Scientist: A lysine stands out in one of the target's loops, with antibody carboxylates gathered around it. The target is a DUF2922 domain-containing protein from Bacillaceae, possibly just one domain of it, and the binder is an antibody Fv.

Target sequence: MDKVLELYFITADEKTAKIQIEDPVEPVDEAKVRAAMNEMIASQAFKNSAGPYVSAKEARLVATTKTTYLF

Starting Fv: VH: QVQLQQSGAELMKPGASVKISCKATGYTEKHPISEWVKQRPGHGLEWIGEIELKFSVKHYNEKFKGKATFTADKSSNTAYMQLSSLTSEDSAVYYCARVLISDGIRLFYWGQGTSVTVSS VL: DIKMTQSPSSMYASLGERVTITCKASQDIGNNLNWFQQKPGKSPKTLIYRADKLADGVPSRFSGSGSGQDYSLTISSLEYEDMGIYYCLQDFTDPDTFGSGTKLEIK

Modelled complex:
Amino acid sequence: MDKVLELYFITADEKTAKIQIEDPVEPVDEAKVRAAMNEMIASQAFKNSAGPYVSAKEARLVATTKTTYLF
Amino acid sequence: QVQLQQSGAELMKPGASVKISCKATGYTEKHPISEWVKQRPGHGLEWIGEIELKFSVKHYNEKFKGKATFTADKSSNTAYMQLSSLTSEDSAVYYCARVLISDGIRLFYWGQGTSVTVSS
Amino acid sequence: DIKMTQSPSSMYASLGERVTITCKASQDIGNNLNWFQQKPGKSPKTLIYRADKLADGVPSRFSGSGSGQDYSLTISSLEYEDMGIYYCLQDFTDPDTFGSGTKLEIK
């Protein structure tokens, strides 16, 4: 089962930006995710067409489950 | 202190692909960033895009999507750019640069450049 | 994309002359403006970052100024080693965009 941690940021131009982390270390700890996102903002390494990432919006742990029914 | 070494000059045939490397030493950032820039005579400098090496976050100039592909080897602090389906318009000097970030300031350190010549 | 309009495209100046090169951004870039010098056959070298900050090892005759959309690079007293091409770059939003360059020649 593949899991992806999606990190959502707000840009300087007040748009949403996403960074995907594949195979995140589990269990995902909310406080550690918040700290990591704040560190990414403080690093100022991240920007896109809507400008630098300036605040954290949300994070999502996305897991895909497939159930196969053979006939 | 920060030193960037790019791979050597390349003479290529149309339709081929080339991979340019850029190794950094003396450069330690939590989020290492490699910039890629194209320079043709008479065309100035063009930003191709960048890669952040920790999370493999890539941003391409729309003009170079499908042309350029970024990869990296984090353990050797080396970034790569592959140019595909080469034409004479791809003949240029390609620069990498590394970004040191301090207090919200992005400071660029440039590699020596890699000349790519595509025969017509 | 943010367009950078750099002026002049080329110029001749005498030794000791004060030289000013300008860049205008198509929108406010929050002082995210860099100046580079490229001498013939060499890679670019950072002169100014954050609009007005002098990079280490760059002579004090170089200075940057401006804010918002309007930025300038000034050489207070031109020396022979200052010949080359000067570029501005905004790195506020993707794609990063360069000015078209200013070729500076000594007469």

How does the Fv sit?

Colleague: Every structure and binding outcome here is predicted, and none is measured. Numbering runs sequentially along each chain. Your lysine is target Lys47, which forms salt bridges with light Asp94 and Asp96. The heavy chain covers a hydrophobic patch made of the target's Ile19, Ile21, Met40, Ala45 and Phe46.

Scientist: The first round is light Phe92→Tyr, in CDR-L3. What happens?

Colleague: The modelled interface holds steady, so the starting Fv remains the working design. Either ring rests against target Pro52, and the added hydroxyl finds no new partner.

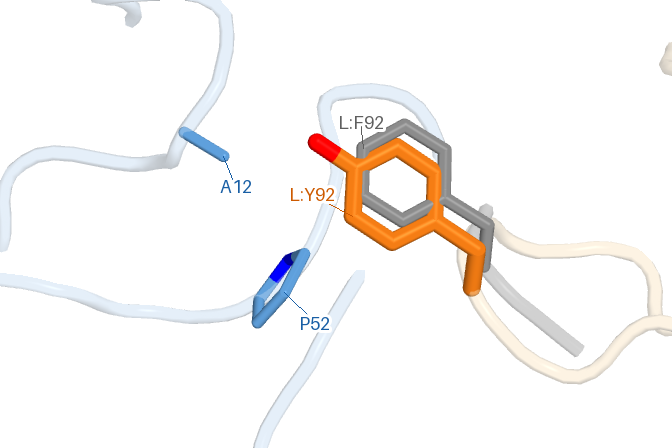
Light Phe92→Tyr near target Ala12 and Pro52, with the old side chain gray, the new one orange and target residues blue. Here and below, any dashes link polar atoms that lie close in one sampled model; a bond that most other predictions lack is treated as absent in the text.

Scientist: And light Asp94→Glu, in the same loop?

Colleague: No real change, and Asp stays. The longer Glu still touches target Asn48 but loses the backbone hydrogen bond to it, along with the Lys47 salt bridge. Light Asp91 gains a backbone hydrogen bond to Lys47, which may compensate.

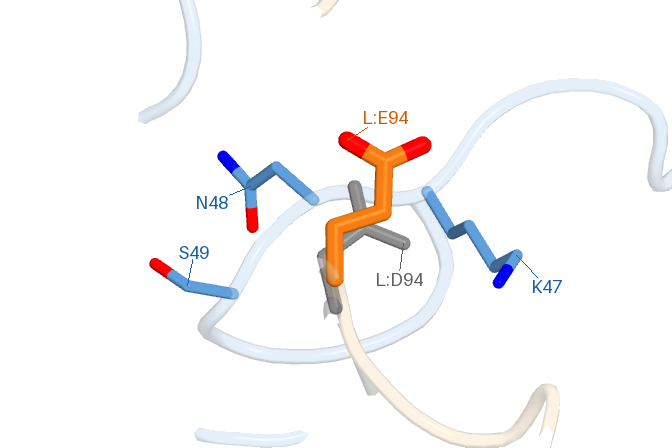
Light Asp94→Glu with target Lys47, Asn48 and Ser49.

Scientist: What about heavy Asp103→Glu/heavy Arg106→Leu/light Thr93→Glu?

Colleague: The modelled interface deteriorates sharply, and all three are dropped. Originally, heavy Asp103 grazes target Gln44, heavy Arg106 sits near Lys47, and light Thr93 lies against Ser49 and Gly51. Afterwards the Fv has no reliable placement, so there are no contacts to compare and no way to single out one mutation.

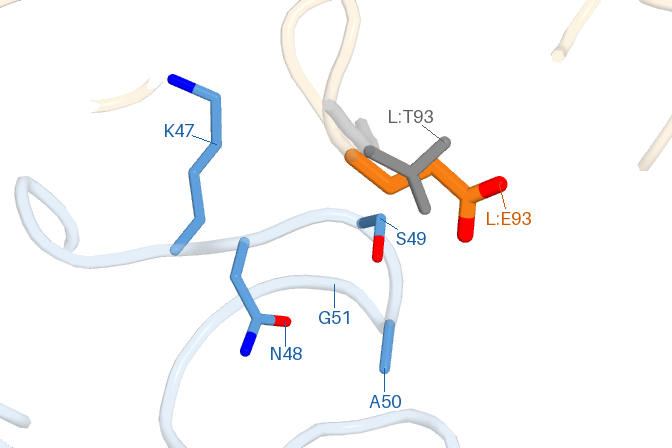
Light Thr93→Glu beside the target loop from Lys47 to Gly51.

Scientist: Heavy Asp103→Asn alone, in CDR-H3?

Colleague: That leaves the modelled interface much as it is, and we keep Asp. Both side chains only brush target Gln44, so the charge at this peripheral position seems to matter little.

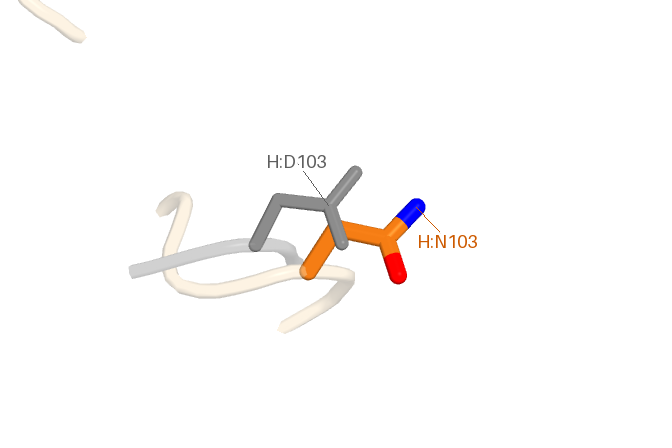
Heavy Asp103→Asn, with no target residue near enough to draw.

Scientist: How does heavy Val57→Phe fare, in CDR-H2?

Colleague: The modelled interface deteriorates, so Val stays. Val touches both Ile19 and Phe46 of the target, whereas Phe keeps only Ile19. Heavy Phe55 picks up Phe46, but heavy His59 loses its hydrogen bond to the Lys47 backbone. The ring is probably too bulky to sit there without disturbing its neighbours.

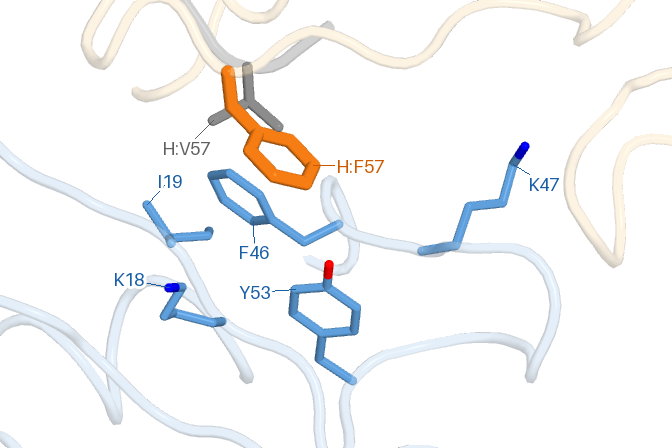
Heavy Val57→Phe with target Lys18, Ile19, Phe46, Lys47 and Tyr53.

Scientist: Now heavy Gly104→Ala/light Thr93→Ile/light Asp96→Phe.

Colleague: Here the modelled interface deteriorates, and the set is discarded. Heavy Ala104 keeps the backbone hydrogen bond to target Gln44 and adds packing, while light Ile93 holds Ser49 but not Gly51. Light Phe96 leans on Lys47 without a charge to offer, and light Asp94 loses its salt bridge too, as light Phe92 leaves Pro52. Heavy-chain gains, including a Lys54 salt bridge to target Glu39, don't make up for it. Stripping Lys47 of those acidic partners is a plausible cause, though the mutations can't be separated.

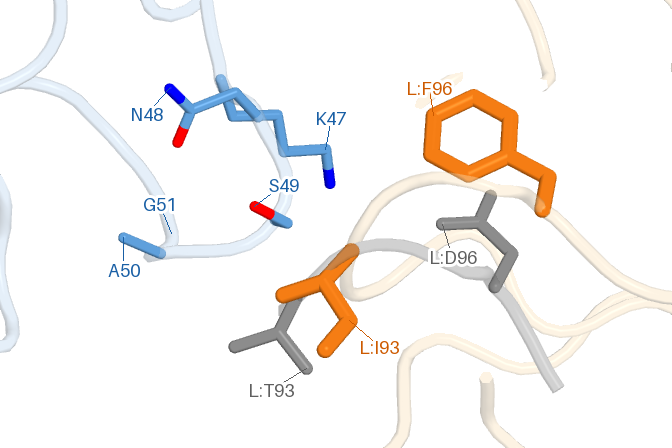
Light Thr93→Ile/light Asp96→Phe along target Lys47 to Gly51.

Scientist: What comes of heavy Phe55→Asn/heavy Ile101→Asp/light Phe92→Leu?

Colleague: A large deterioration in the modelled interface, so none is kept. The original side chains cover target Ile21 and Met40, Gln44 and Ala45, and Pro52, respectively. With the replacements, no dependable binding arrangement emerges. Putting polar groups against hydrophobic surface could be responsible, but that is an inference from a combined change.

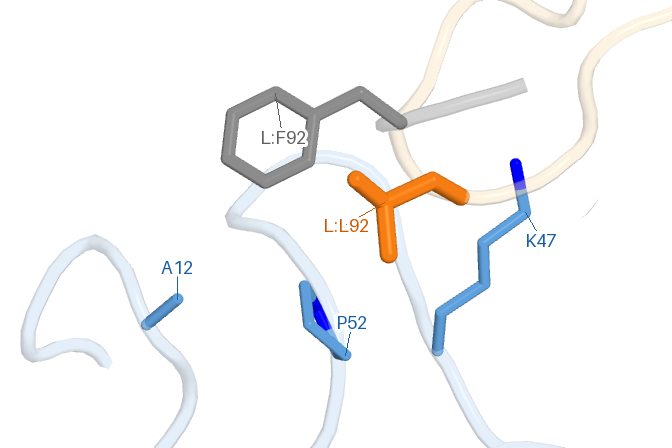
Light Phe92→Leu near target Ala12, Lys47 and Pro52.

Scientist: And heavy Arg106→Leu by itself?

Colleague: The modelled interface deteriorates, and Arg is retained. It lies close to the like charge of target Lys47, so removing it might look helpful, yet with Leu the complex can't be placed with any certainty. The contacts don't explain why. This mutation may well have contributed to the earlier triple's decline.

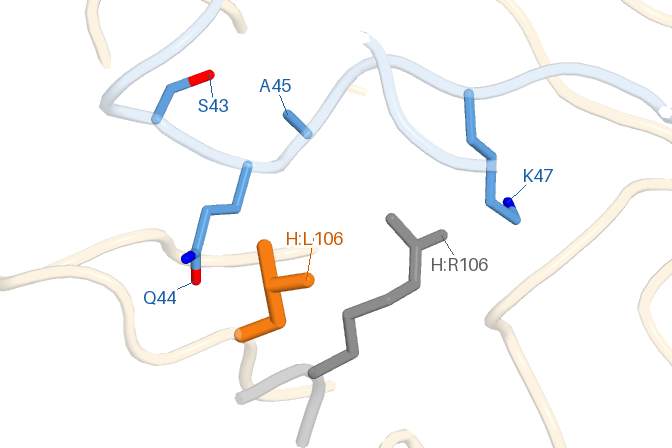
Heavy Arg106→Leu with target Ser43, Gln44, Ala45 and Lys47.

Scientist: What does light Asp94→Thr do?

Colleague: The modelled interface improves, and Thr94 enters the working design. It gives up the salt bridge but still sits against target Lys47 and Asn48, keeps the backbone hydrogen bond with Asn48, and adds a hydrogen bond to the Ser49 backbone. Light Thr93 slips off Gly51. Since Glu also lost the salt bridge without harm, fitting the loop's backbone seems to count for more here than charge.

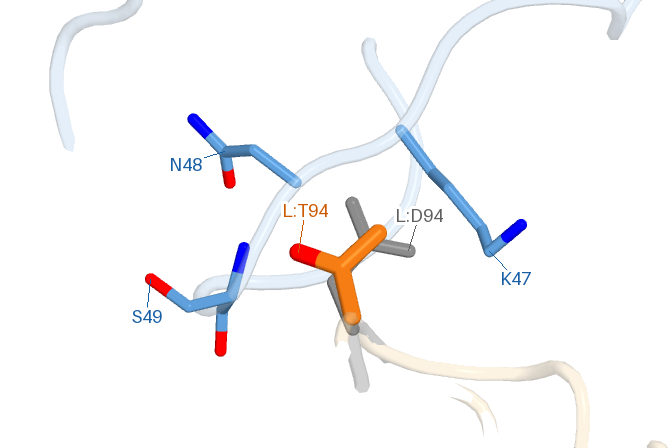
Light Asp94→Thr with target Lys47, Asn48 and Ser49.

Scientist: On that design, heavy His59→Ser?

Colleague: The modelled interface is essentially unchanged, and His remains. It hydrogen-bonds to the target's Lys47 backbone and touches Asn48, while the short Ser hardly reaches Lys47. Those contacts appear dispensable, so their loss alone is unlikely to account for the Val57→Phe result.

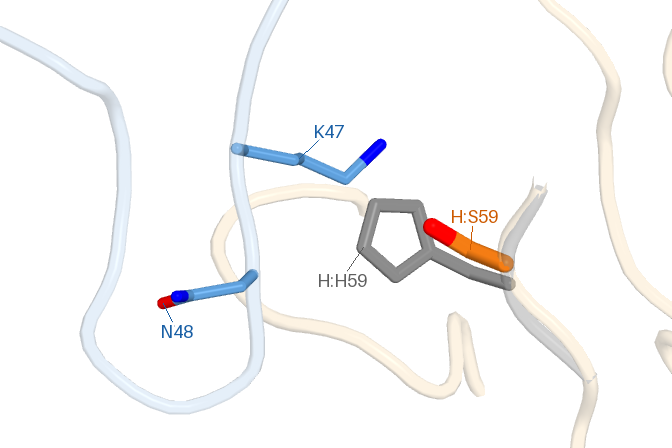
Heavy His59→Ser with target Lys47 and Asn48.

Scientist: Heavy Ile101→Leu, in CDR-H3?

Colleague: With that the modelled interface improves, and Leu101 is carried forward. Ile contacts target Gln44 and Ala45, and Leu only Ala45, so the contacts don't account for the gain. Moving the branch point away from the backbone may let the side chain settle more comfortably.

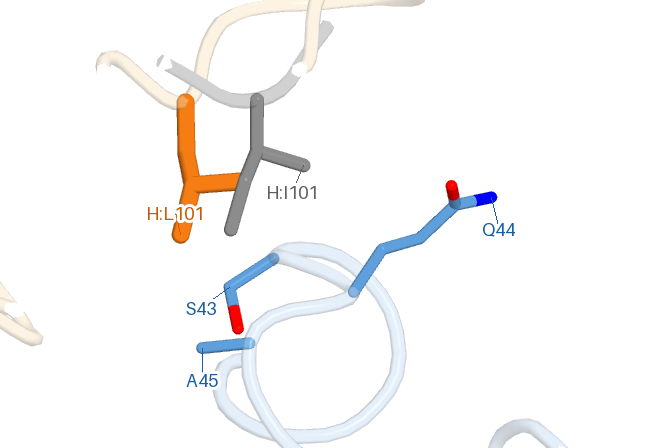
Heavy Ile101→Leu with target Ser43, Gln44 and Ala45.

Scientist: What about heavy Phe55→His?

Colleague: It makes little difference to the modelled interface, and Phe stays. In the working design Phe reaches target Ile21, Met40 and Phe46. His keeps just Ile21, while heavy His31 gains packing against Glu39. A smaller, more polar ring is evidently tolerated.

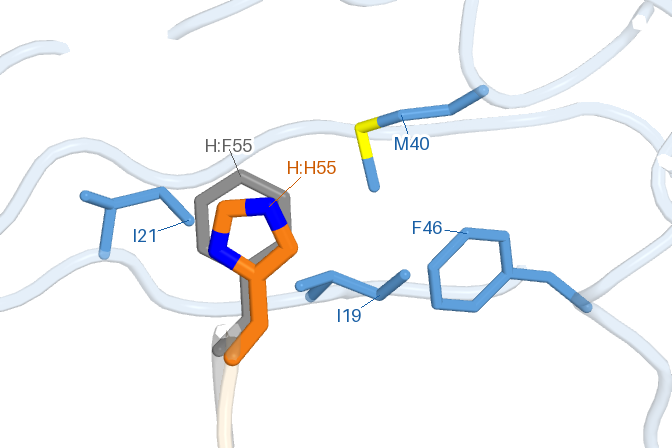
Heavy Phe55→His with target Ile19, Ile21, Met40 and Phe46.

Scientist: And light Thr93→Leu?

Colleague: The modelled interface deteriorates, so we stay with Thr. Thr nestles against target Ser49, whereas Leu only skims the stretch from Lys47 to Gly51. Heavy Phe55 gains Ile19, but heavy Lys30 loses Glu39. A compact side chain may suit this loop better.

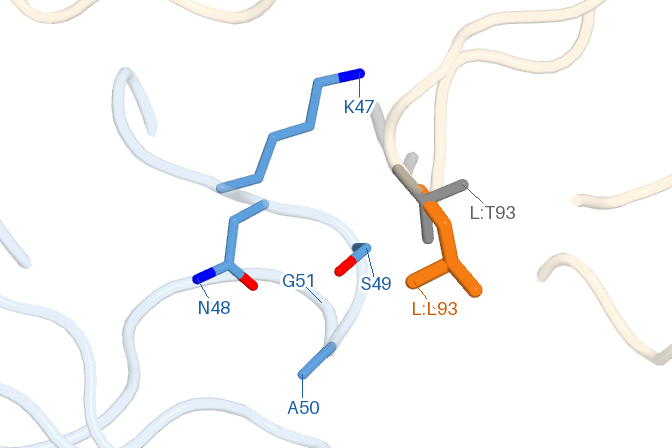
Light Thr93→Leu beside target Lys47 to Gly51.

Scientist: How does heavy Leu101→Tyr turn out?

Colleague: That round sees the modelled interface deteriorate, and Leu is kept. Tyr still touches target Ala45, but heavy Val57 comes away from Phe46 while heavy Phe55 gains Ile19. The large ring perhaps shifts the heavy chain across the hydrophobic patch.

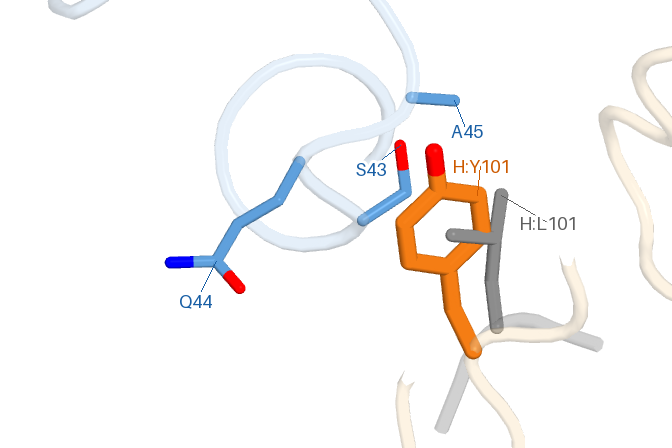
Heavy Leu101→Tyr with target Ser43, Gln44 and Ala45.

Scientist: Heavy Phe55→Trp?

Colleague: The modelled interface deteriorates, leaving Phe in place. Trp meets the same target residues, Ile21, Met40 and Phe46, and heavy His59 loses its contact with Asn48. That explains little, given that Ser was tolerated at heavy 59. Since His is acceptable at heavy 55, Trp may simply be too large.

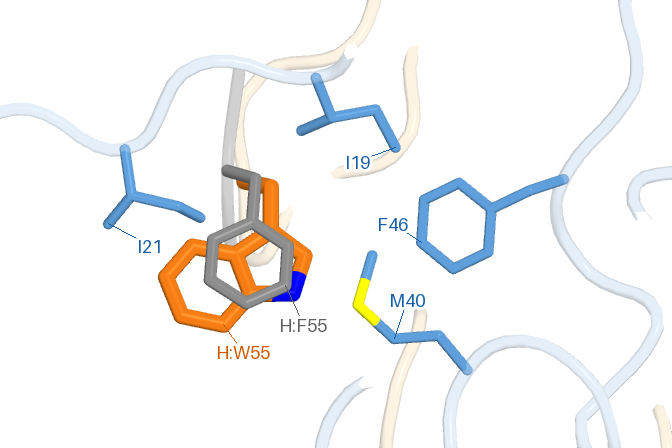
Heavy Phe55→Trp with target Ile19, Ile21, Met40 and Phe46.

Scientist: What happens with light Phe92→Tyr/light Thr93→Val/light Asp96→Glu?

Colleague: The modelled interface improves, and all three join the working design. Tyr92 keeps target Pro52, and Val93, similar in shape to Thr, keeps Ser49. Glu96 preserves the Lys47 salt bridge and now also lies against that residue, although heavy Phe55 loses Phe46. The longer acid is an appealing explanation, and Tyr92 alone changed little in the starting Fv, but no variant isolates the source of the gain.

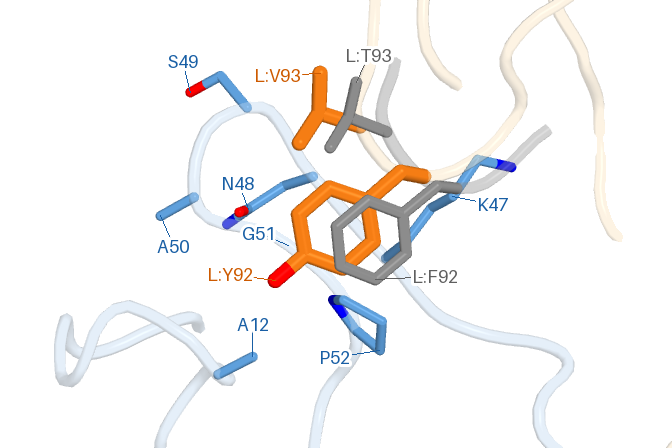
Light Thr93→Val/light Phe92→Tyr with target Ala12 and the loop from Lys47 to Pro52.

Scientist: And heavy Ile33→Arg, in CDR-H1?

Colleague: The modelled interface deteriorates, so Ile stays. Arg trades nonpolar contact with target Ala45 for a hydrogen bond to its backbone, and brings a positive charge near Lys47. Heavy His31 leaves Ala45 for Met40, and light Arg50 loses its hydrogen bond to Gln44. Heavy Lys30 gains a salt bridge to Glu39, but repulsion and the lost contacts probably outweigh it.

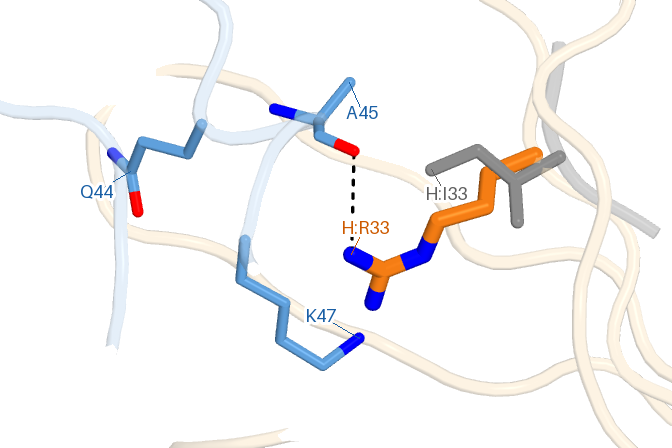
Heavy Ile33→Arg with target Gln44, Ala45 and Lys47.

Scientist: Which design comes out best overall?

Colleague: The one carrying heavy Ile101→Leu/light Phe92→Tyr/light Thr93→Val/light Asp94→Thr/light Asp96→Glu. Its modelled interface is greatly improved over the start and is predicted with confidence.

Final Fv: VH: QVQLQQSGAELMKPGASVKISCKATGYTEKHPISEWVKQRPGHGLEWIGEIELKFSVKHYNEKFKGKATFTADKSSNTAYMQLSSLTSEDSAVYYCARVLLSDGIRLFYWGQGTSVTVSS VL: DIKMTQSPSSMYASLGERVTITCKASQDIGNNLNWFQQKPGKSPKTLIYRADKLADGVPSRFSGSGSGQDYSLTISSLEYEDMGIYYCLQDYVTPETFGSGTKLEIK

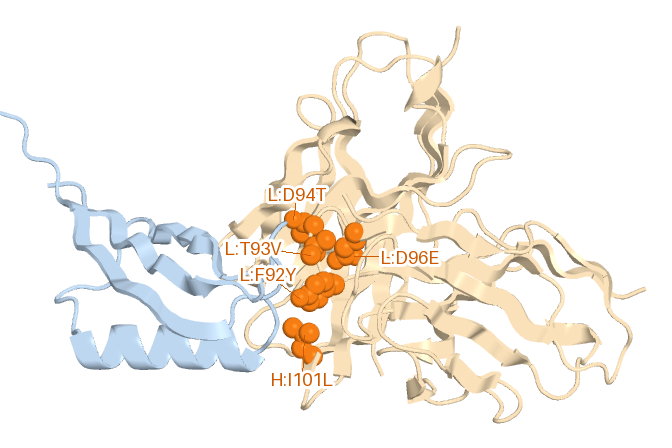
The whole final complex, with the target pale blue, the binder pale orange and side chains that differ from the start as orange spheres.

Scientist: So what does this target want from a binder?

Colleague: The predictions favor acidic partners for target Lys47, supplied in the final design by light Glu96 and heavy Glu50. Along the rest of that loop they favor close fit: light Thr94 hydrogen-bonding to the backbone of Asn48 and Ser49, a compact Val or Thr at light 93, and an aromatic ring at light 92 against Pro52.

On the hydrophobic patch they favor moderately sized side chains: heavy Ile33 and Leu101 at Ala45, heavy Val57 at Ile19 and Phe46, and heavy Phe55 at Ile21 and Met40, where His also serves. Heavy His31 hydrogen-bonds to Glu39 at the edge, while heavy 59 and 103 tolerate some change. Heavy Arg106 is worth keeping despite its charge, and in the final model it hydrogen-bonds to the Gln44 backbone.

The predictions argue against larger rings at heavy 55, 57 and 101, against Leu at light 93 or heavy 106, and against an added positive charge at heavy 33, close to target Lys47.